Target, a Pseudomonas DUF6957 family protein: MSQRFPQKPYCLIRDWTIFHIEVTADELSKVHATGQLPMVVFAHSVAEDSQGRFERGDWVRSTMCTSFNEGVLFETRNTVYALIGPGHEQPATLKEVFSFC

Starting binder, an antibody Fv: VH: QVQLQQSGPRLVRPSQTLSLTCAISGDSINSDIQIWSWIRQSPSRGLEWLGRTYDVHSSFNDYAVSVKSRITVNPDTSRNQFTLQLNSVTPEDTALYYCAREPVKEGPGRGFYFDYWGQGTLVTVSS VL: QSALTQPASVSGSPGQSITISCTGTSSDGVNINYVNWYQQHPDKAPKVLLYEVSKRASGVSSRFSGSKSGNTASLTISGLQAEDQADYHCSSIDSDLRVVFGGGTKLTVL

Backbone model:
């Protein structure tokens, strides 16, 4: 039972922002058809990454969300992001989100 | 294990449309971690990036300024491939055309580099 | 005028170190922090060596290293070998995230 997610890393993040990607109705249908939500999370501070991919204090940008459970777990195809402390949500275009360097 | 296999005509007449196809194996065009691009190479201009598709689910494409009025890059998820259409070609469009993968990573940075390339298709535009 | 300038050619002898430069112009908004380097042998597609100035791609020898200073990124090849004879291309992005390639550098191993 505790092994239902042994293959997917988790990442604890602080000072996070969920970007809601601006999409048309057609685009939204396509995103949903692949099991995704038009959302990406950005965080100024990683608290812990289960596989050491990101150092404590690094910023991080996720890929597109596959599941978001009650404001706590932001899941992508590759990672479960646990949202710690306060954060923000705002709209953005996909180009804006992937322009963060 | 990722491979990009190109196909399409090698001779195109001026004013016609150049169409090339890039078939992907070992990865899915539906992947949310990959961006797909076309690049060409000629002796006079070297390597020239033509365009990318950010995501197969949206209309978010970037095109080089030099070709943006004539270019379309289209995903085809049912065949796990993407295509290049370049309209109204002239002899200046004669080049070796490549498709390539631009990985998008979780975490800091993005890279803006191409890790897998197709084999190249030499397209001649001539009467 | 390319927004990234490379020397047309460089040469070196086996065992030496050589450096290839890639200089951006500020007027084109080129972001030198995202310079990537590619090696291209004759009749082959380019192969990425370095990304984000100094990060090595998977499987790339530590003989290839990268650095930057001001508006110039540099590729250094140490312990030069005959098979290093190839064309080398740098790339980066402009302010609109469009990809820009340098003009390429032909490396001759003497």
């Amino acid at each position: 039972m505790s092994q239902r997610f042994p293959q997917k890393p988790y990442c604890l993040i602080r000072d996070w922002t969920i970007f809601h990607i601006e999409v048309t109705a057609d685009e939204l249908s396509k995103v949903h058809a692949t099991g995704q939500l038009p959302m990406v999370v950005f965080a100024h501070s990683v608290a812990e990454d289960s596989q050491g991919r990101f150092e404590r204090g690094d910023w991080v940008r996720s890929t597109m969300c596959t599941s978001f459970n009650e404001g706590v777990l932001f899941e992508t195809r590759n990672t479960v992001y646990a949202l710690i402390g306060p954060g923000h949500e705002q709209p953005a275009t996909l180009k804006e989100v992937f322009s963060f360097c | 294990q990722v491979q990009l296999q190109q196909s399409g005509p090698r001779l195109v007449r001026p004013s016609q449309t150049l169409s090339l196809t890039c078939a992907i194996s070992g990865d899915s065009i539906n992947s949310d971690i990959q961006i797909w691009s076309w690049i060409r190479q000629s002796p006079s201009r070297g390597l020239e990036w033509l365009g990318r598709t950010y995501d197969v689910h949206s209309s978010f494409n970037d095109y080089a300024v030099s070709v943006k009025s004539r270019i379309t890059v289209n995903p085809d998820t049912s065949r796990n491939q993407f295509t290049l259409q370049l309209n109204s070609v002239t002899p200046e469009d004669t080049a070796l055309y490549y498709c390539a993968r631009e990985p998008v990573k979780e975490g800091p940075g993005r890279g803006f580099y191409f890790d897998y390339w197709g084999q190249g298709t030499l397209v001649t535009v001539s009467s | 005028q390319s927004a990234l300038t490379q020397p047309a050619s460089v040469s070196g002898s086996p065992g030496q170190s050589i450096t290839i430069s890639c200089t951006g112009t500020s007027s084109d908004g080129v972001n030198i922090n995202y310079v990537n380097w590619y090696q291209q042998h004759p009749d082959k597609a380019p192969k990425v060596l370095l990304y984000e100035v100094s990060k090595r791609a998977s499987g790339v020898s530590s003989r290839f290293s990268g650095s930057k200073s001001g508006n110039t990124a540099s590729l250094t090849i140490s312990g030069l070998q005959a098979e290093d004879q190839a064309d080398y291309h740098c790339s980066s992005i402009d302010s609109d995230l469009r990809v820009v390639f340098g003009g390429g550098t032909k490396l001759t191993v003497l």

The site combines helical residues, including Glu27, Lys30, Leu94, Lys95 and Phe98, with loops and strands around Arg61 and Tyr81. Initially, CDR-H2 lies against the helices, CDR-H3 reaches the loops and strands, and CDR-H1 meets Arg77. The light chain touches Ser99 and Cys101.

Binder residues carry H: or L: for the heavy or light chain, while target residues have no prefix. Numbering is sequential along each chain. All structures and binding effects are predicted by computer, with none measured.

## Candidate 1

Problem: Does H:G109S enhance binding to the target?

Solution: Yes, it enhances predicted binding. In CDR-H3, H:Gly109 only grazes Trp59 and Arg61, whereas serine hydrogen-bonds to Arg61 through its backbone. Being less flexible than glycine, serine may steady the loop. This becomes the parent sequence, on which further mutations are made.

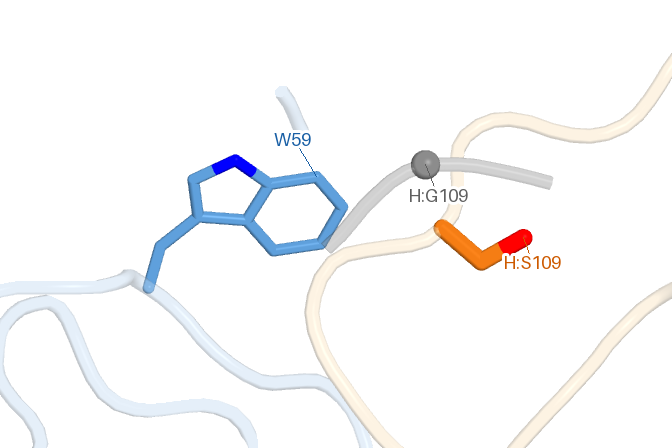
H:G109S beside Trp59, with the old residue gray, the new one orange and the target blue. Throughout, dashed lines are the polar contacts of just the one model drawn; the text follows the consensus of the predictions, so the two can differ.

## Candidate 2

Problem: In your opinion, does H:D32R/H:E106D push affinity up or down?

Solution: Down, by prediction. In CDR-H1, H:Arg32 rests against Gln36, giving up aspartate's hydrogen bond to Asn78. In CDR-H3, H:Asp106 keeps hydrogen bonds to Thr76 and Thr79 and adds others to Thr63 and Tyr81, but leaves Ser62. Positive charge near Arg77 may be unfavorable, though either mutation could be responsible. The parent sequence stays.

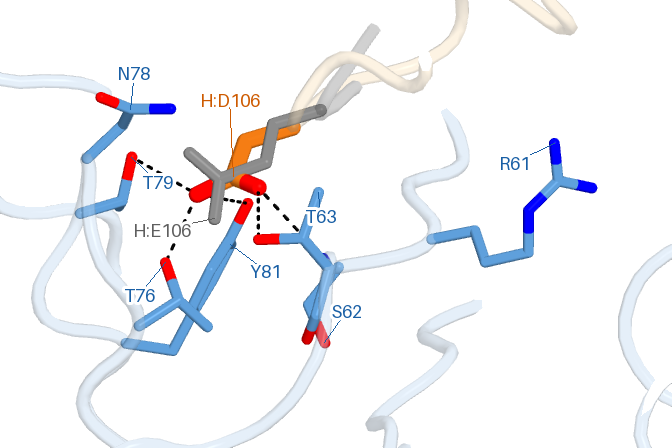
H:E106D among Ser62, Thr63, Thr76, Thr79 and Tyr81.

## Candidate 3

Problem: Will H:N30H/H:D32E let the binder engage the target more strongly?

Solution: Yes, more strongly in the model. H:His30 brushes Thr34, where asparagine has no lasting contact, and H:Glu32 trades the Asn78 bond for contact with Arg77, a plausible partner for a longer acid. Elsewhere, H:Ser59 bonds to Glu27, H:Ile33 meets Met64 and H:Glu106 meets Phe54. Both mutations carry forward, their separate contributions unknown.

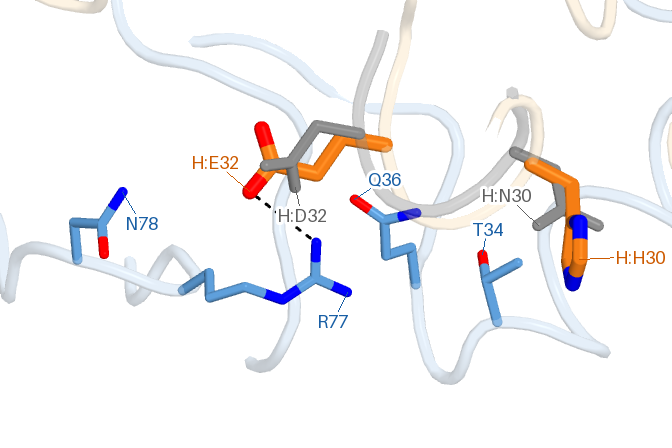
H:N30H/H:D32E near Thr34, Arg77 and Asn78, with the old binder laid onto the new pose.

## Candidate 4

Problem: Does H:E32D/H:D55E disrupt association with the target?

Solution: No, predicted association is essentially unaffected. H:Asp32 exchanges Arg77 for a hydrogen bond to Thr63, perhaps an even trade, while H:Glu106 leaves Phe54. Neither acid at H:55, in CDR-H2, holds a steady contact here. The parent sequence is kept.

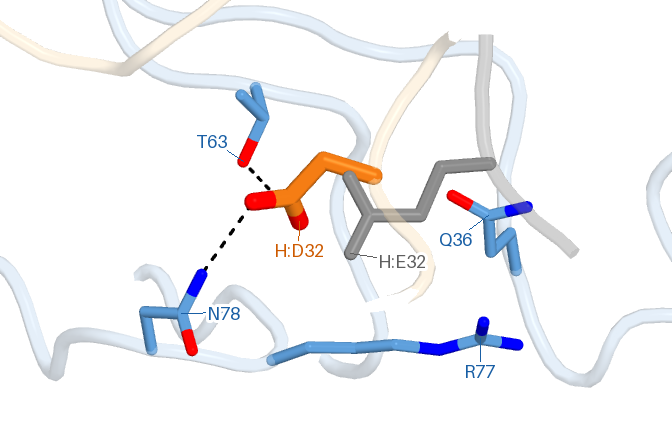
H:E32D with Gln36, Thr63, Arg77 and Asn78.

## Candidate 5

Problem: How would H:Y54W/H:D55E change the interaction?

Solution: It is predicted to strengthen it. Like tyrosine, H:Trp54 lies against Leu94 and Phe98, and its larger ring may cover this hydrophobic patch better. H:Glu55 now forms a salt bridge and a backbone hydrogen bond with Lys30. Nearby, the H:Ser58 backbone bonds to Glu27, and some packing shifts from CDR-H1 to CDR-H2. H:D55E brings no net gain in candidate 4, so its effect may depend on context. Both mutations join the parent sequence.

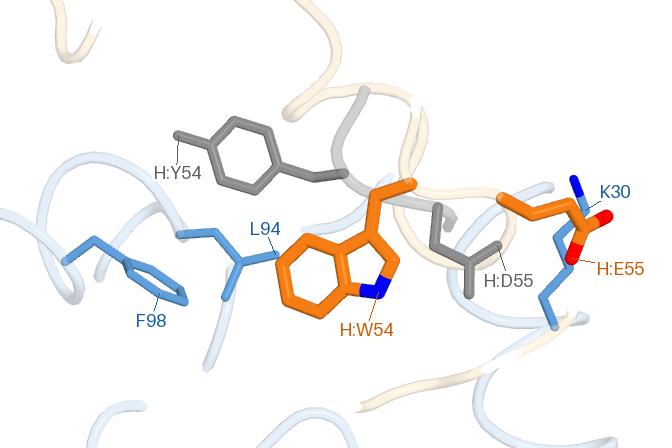
H:Y54W/H:D55E with Lys30, Leu94 and Phe98.

## Candidate 6

Problem: Does the H:S59Y variant enhance binding?

Solution: No, it sharply reduces predicted binding. H:Ser59 hydrogen-bonds to Glu27 through both side chain and backbone. Tyrosine replaces these bonds with packing against Val23, Glu27 and Leu94, while H:Glu55 and H:Ser58 lose their bonds to Lys30 and Glu27, respectively. The bulky ring probably displaces CDR-H2, and the mutation is dropped.

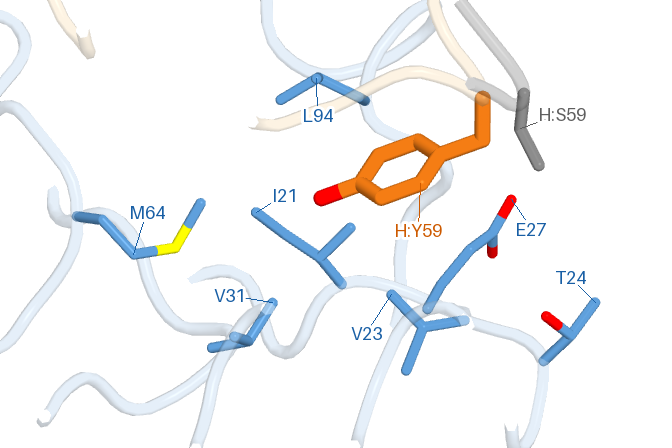
H:S59Y among Val23, Glu27, Met64 and Leu94.

## Candidate 7

Problem: Would you say H:I33L/H:E106S moves affinity up or down?

Solution: Far down, as computed. H:Ser106 touches Trp59, replacing glutamate's salt bridge with Arg53 and hydrogen bonds to Thr79 and Tyr81. In CDR-H1, H:Leu33 meets Phe54, where isoleucine skims Thr63. Serine probably lacks the reach and charge for this polar site, but paired mutations and a changed binding pose leave the cause uncertain. Neither is kept.

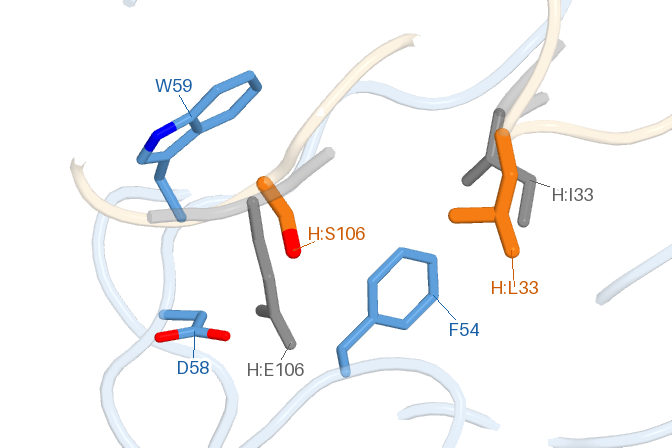
H:I33L/H:E106S near Phe54, Asp58 and Trp59, with the old binder superimposed on the new pose.

## Candidate 8

Problem: Will H:S59G/H:V104I make the binder hold the target more strongly?

Solution: No, less strongly in the prediction. H:Gly59 retains the backbone bond to Glu27 but has no hydroxyl to offer, and H:Glu55 loses its backbone bond to Lys30. In CDR-H3, H:Ile104 contacts Phe98 as valine does. The missing hydroxyl seems the likelier cause, though it is not isolated. The parent sequence stands.

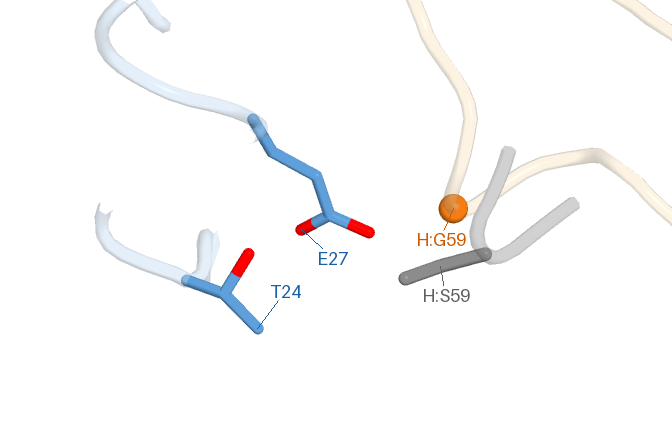
H:S59G beside Thr24 and Glu27.

## Candidate 9

Problem: Does H:H30N/H:S109Y disrupt the binder's association?

Solution: No, modelled association is promoted. Restoring H:Asn30 removes a faint contact with Thr34, and H:Tyr109 keeps serine's backbone bond to Arg61. Elsewhere, H:Val56 settles against Lys30, and H:Glu106 gains a bond to Thr76 while leaving Phe54. Contacts at the mutated positions do not explain the gain. Both mutations carry forward.

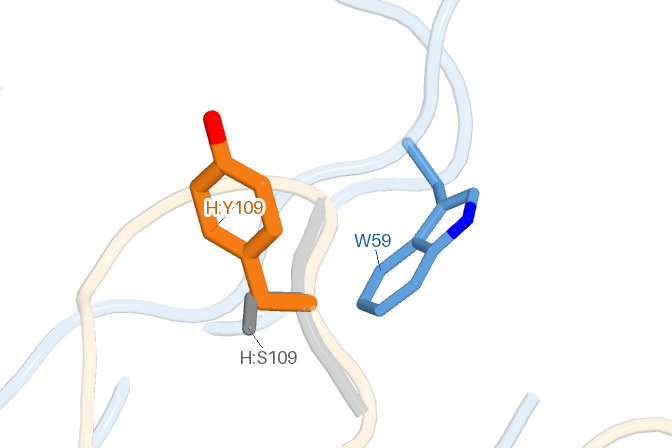
H:S109Y beside Trp59.

## Candidate 10

Problem: What would H:S58L/H:F112P do to the interaction?

Solution: It is expected to weaken it greatly. H:Leu58 preserves the backbone bond to Glu27, but H:Pro112 loses phenylalanine's packing against Phe98, and L:Tyr34 loses its bond to the Phe98 backbone. Proline removes an aromatic ring and may distort CDR-H3, although leucine could also contribute. New contacts from H:Lys105 and L:Leu97 apparently cannot compensate. Both mutations are dropped.

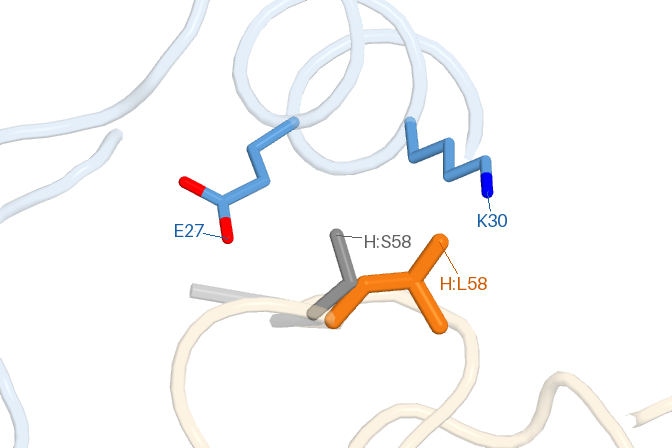
H:S58L with Glu27 and Lys30.

## Candidate 11

Problem: Does H:E32N/L:D96L enhance binding?

Solution: No, predicted binding is about the same. H:Asn32 replaces the parent's salt bridge to Arg77 with a hydrogen bond to Gln36, suggesting that the bridge is dispensable. In CDR-L3, L:Asp96 hardly reaches Lys95, and leucine finds no stable partner. The parent sequence remains.

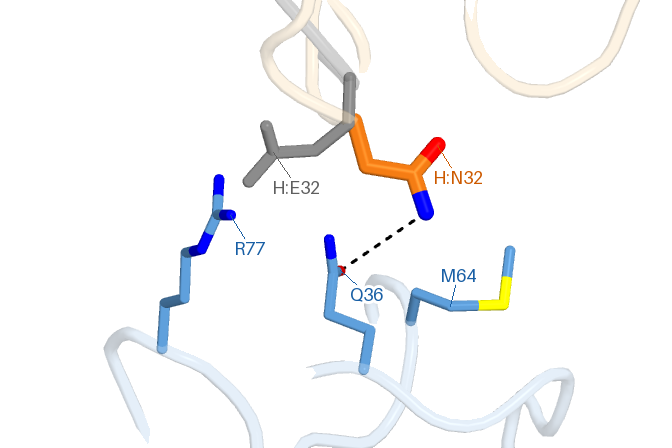
H:E32N with Gln36, Met64 and Arg77.

## Candidate 12

Problem: Which way do you think H:E32N/H:S59N pushes affinity?

Solution: Down, in the model. H:Asn32 leaves Arg77 to bond with Thr34, while H:Asn59 loses serine's bonds to Glu27 and scarcely touches it. Backbone-mediated bonds to Lys30 and Phe98 also disappear. Since candidate 11 tolerates H:E32N, suspicion falls on H:S59N. Neither is retained.

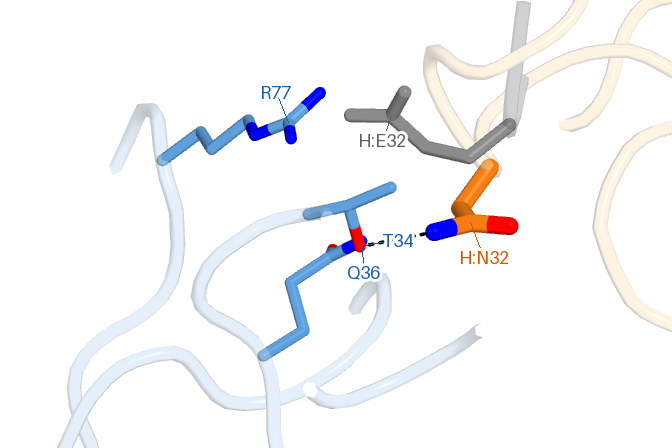
H:E32N with Thr34, Gln36 and Arg77.

## Candidate 13

Problem: Will H:S59T let the binder engage more strongly?

Solution: No, about as strongly, by prediction. Threonine preserves serine's side-chain and backbone bonds to Glu27 and adds packing there. Set beside tyrosine, glycine and asparagine, this suggests that the position suits a small residue with a hydroxyl. The parent sequence keeps serine.

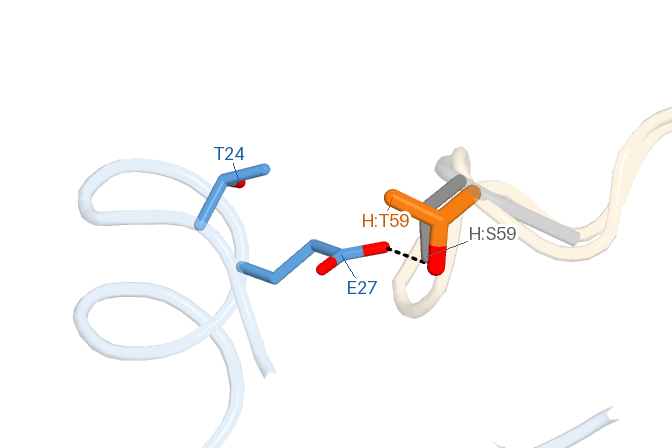
H:S59T beside Thr24 and Glu27.

## Candidate 14

Problem: Does H:H57G disrupt association?

Solution: No, computed association is largely unaffected. Histidine's packing against Met64 and Leu94 gives way to a glancing contact with Glu27. H:Trp54 leaves Phe98 and H:Glu55 loses its backbone bond to Lys30, while H:Glu32 swaps Arg77 for bonds to Thr63 and Asn78. These new bonds may offset the losses, but the contacts give no clear explanation. Histidine stays.

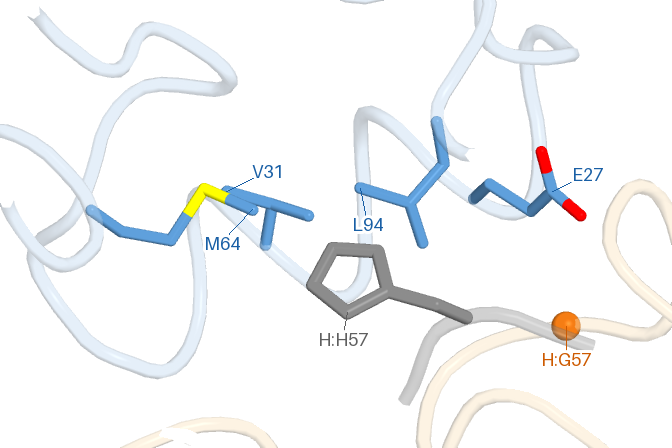
H:H57G among Glu27, Val31, Met64 and Leu94.

## Candidate 15

Problem: How would H:Y109M/H:R110Y alter the interaction?

Solution: It would weaken it severely, according to the model. Both CDR-H3 positions lose their backbone bonds to Arg61, and the packing of H:Arg110 against Trp59 goes too. Farther away, the salt bridge between framework H:Asp62 and Lys95 breaks. The new side chains may reshape the loop, though neither can be singled out. The parent sequence is unchanged.

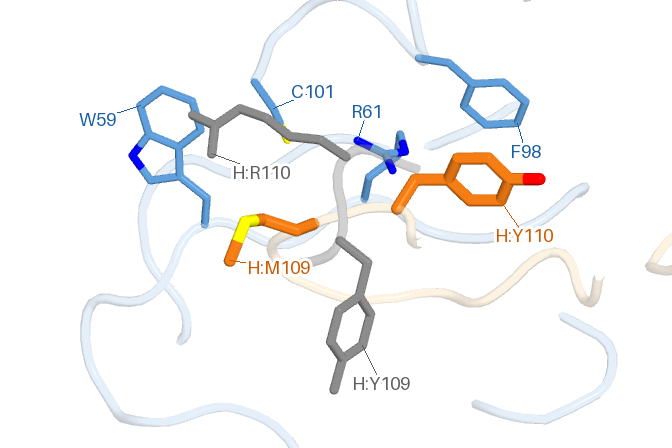
H:Y109M/H:R110Y with Trp59, Arg61, Phe98 and Cys101.

## Candidate 16

Problem: Does the H:G107L variant enhance binding?

Solution: No, it greatly reduces predicted binding. H:Gly107 hydrogen-bonds to Arg61, backbone to backbone. Leucine instead presses against Phe54 and Arg61, and L:Tyr34 loses its bond to Phe98. Glycine probably permits a close approach or a turn that leucine cannot, and it stays.

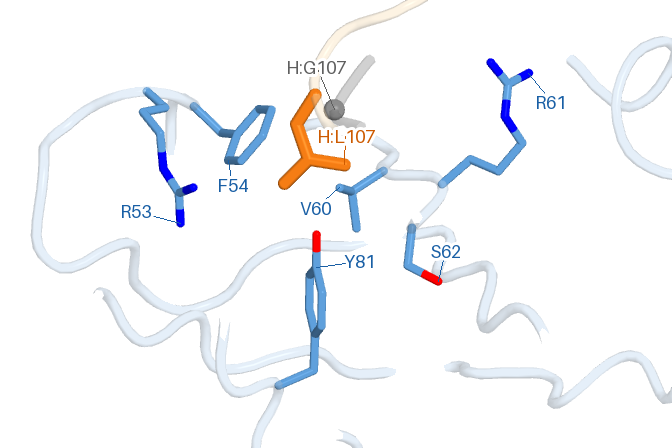
H:G107L among Arg53, Phe54, Arg61 and Tyr81.

## What the predictions favor

Candidate 9 is the best overall, with predicted binding far better than the start. Its net mutations are H:D32E/H:Y54W/H:D55E/H:G109Y.

Final sequence: VH: QVQLQQSGPRLVRPSQTLSLTCAISGDSINSEIQIWSWIRQSPSRGLEWLGRTWEVHSSFNDYAVSVKSRITVNPDTSRNQFTLQLNSVTPEDTALYYCAREPVKEGPYRGFYFDYWGQGTLVTVSS VL: QSALTQPASVSGSPGQSITISCTGTSSDGVNINYVNWYQQHPDKAPKVLLYEVSKRASGVSSRFSGSKSGNTASLTISGLQAEDQADYHCSSIDSDLRVVFGGGTKLTVL

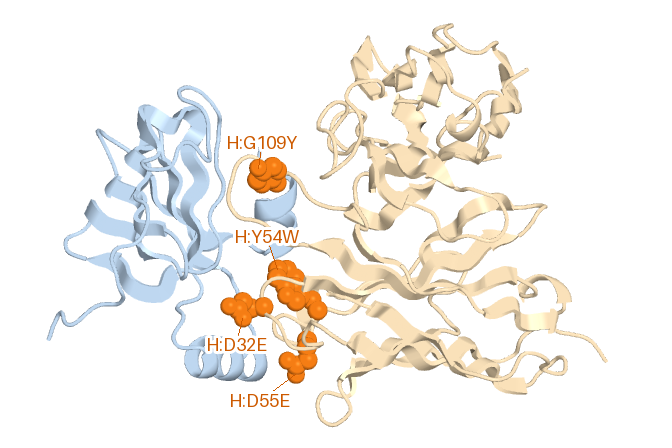
The final complex, with the target pale blue, the binder pale orange and side chains that differ from the start as orange spheres.

The predictions favor an interface carried by CDR-H2 and CDR-H3. In CDR-H2, they favor serine or threonine at H:59 for Glu27, and the combination of a large aromatic at H:54 over Leu94 and Phe98 with glutamate at H:55 beside Lys30. In CDR-H3, they favor glycine at H:107 and residues that preserve backbone bonds to Arg61, such as H:Tyr109 and H:Arg110. Paired mutations also point, less firmly, to a long acid at H:106 among Arg53, Thr76, Thr79 and Tyr81, and an aromatic ring at H:112 against Phe98.

H:57 and L:96 appear more tolerant, as does H:32 with an acid or asparagine. The predictions argue most directly against bulk at H:59 or H:107, where added packing comes at the cost of hydrogen bonds. They also disfavor candidates that shorten H:Glu106, replace H:Arg110, or put arginine at H:32 or proline at H:112.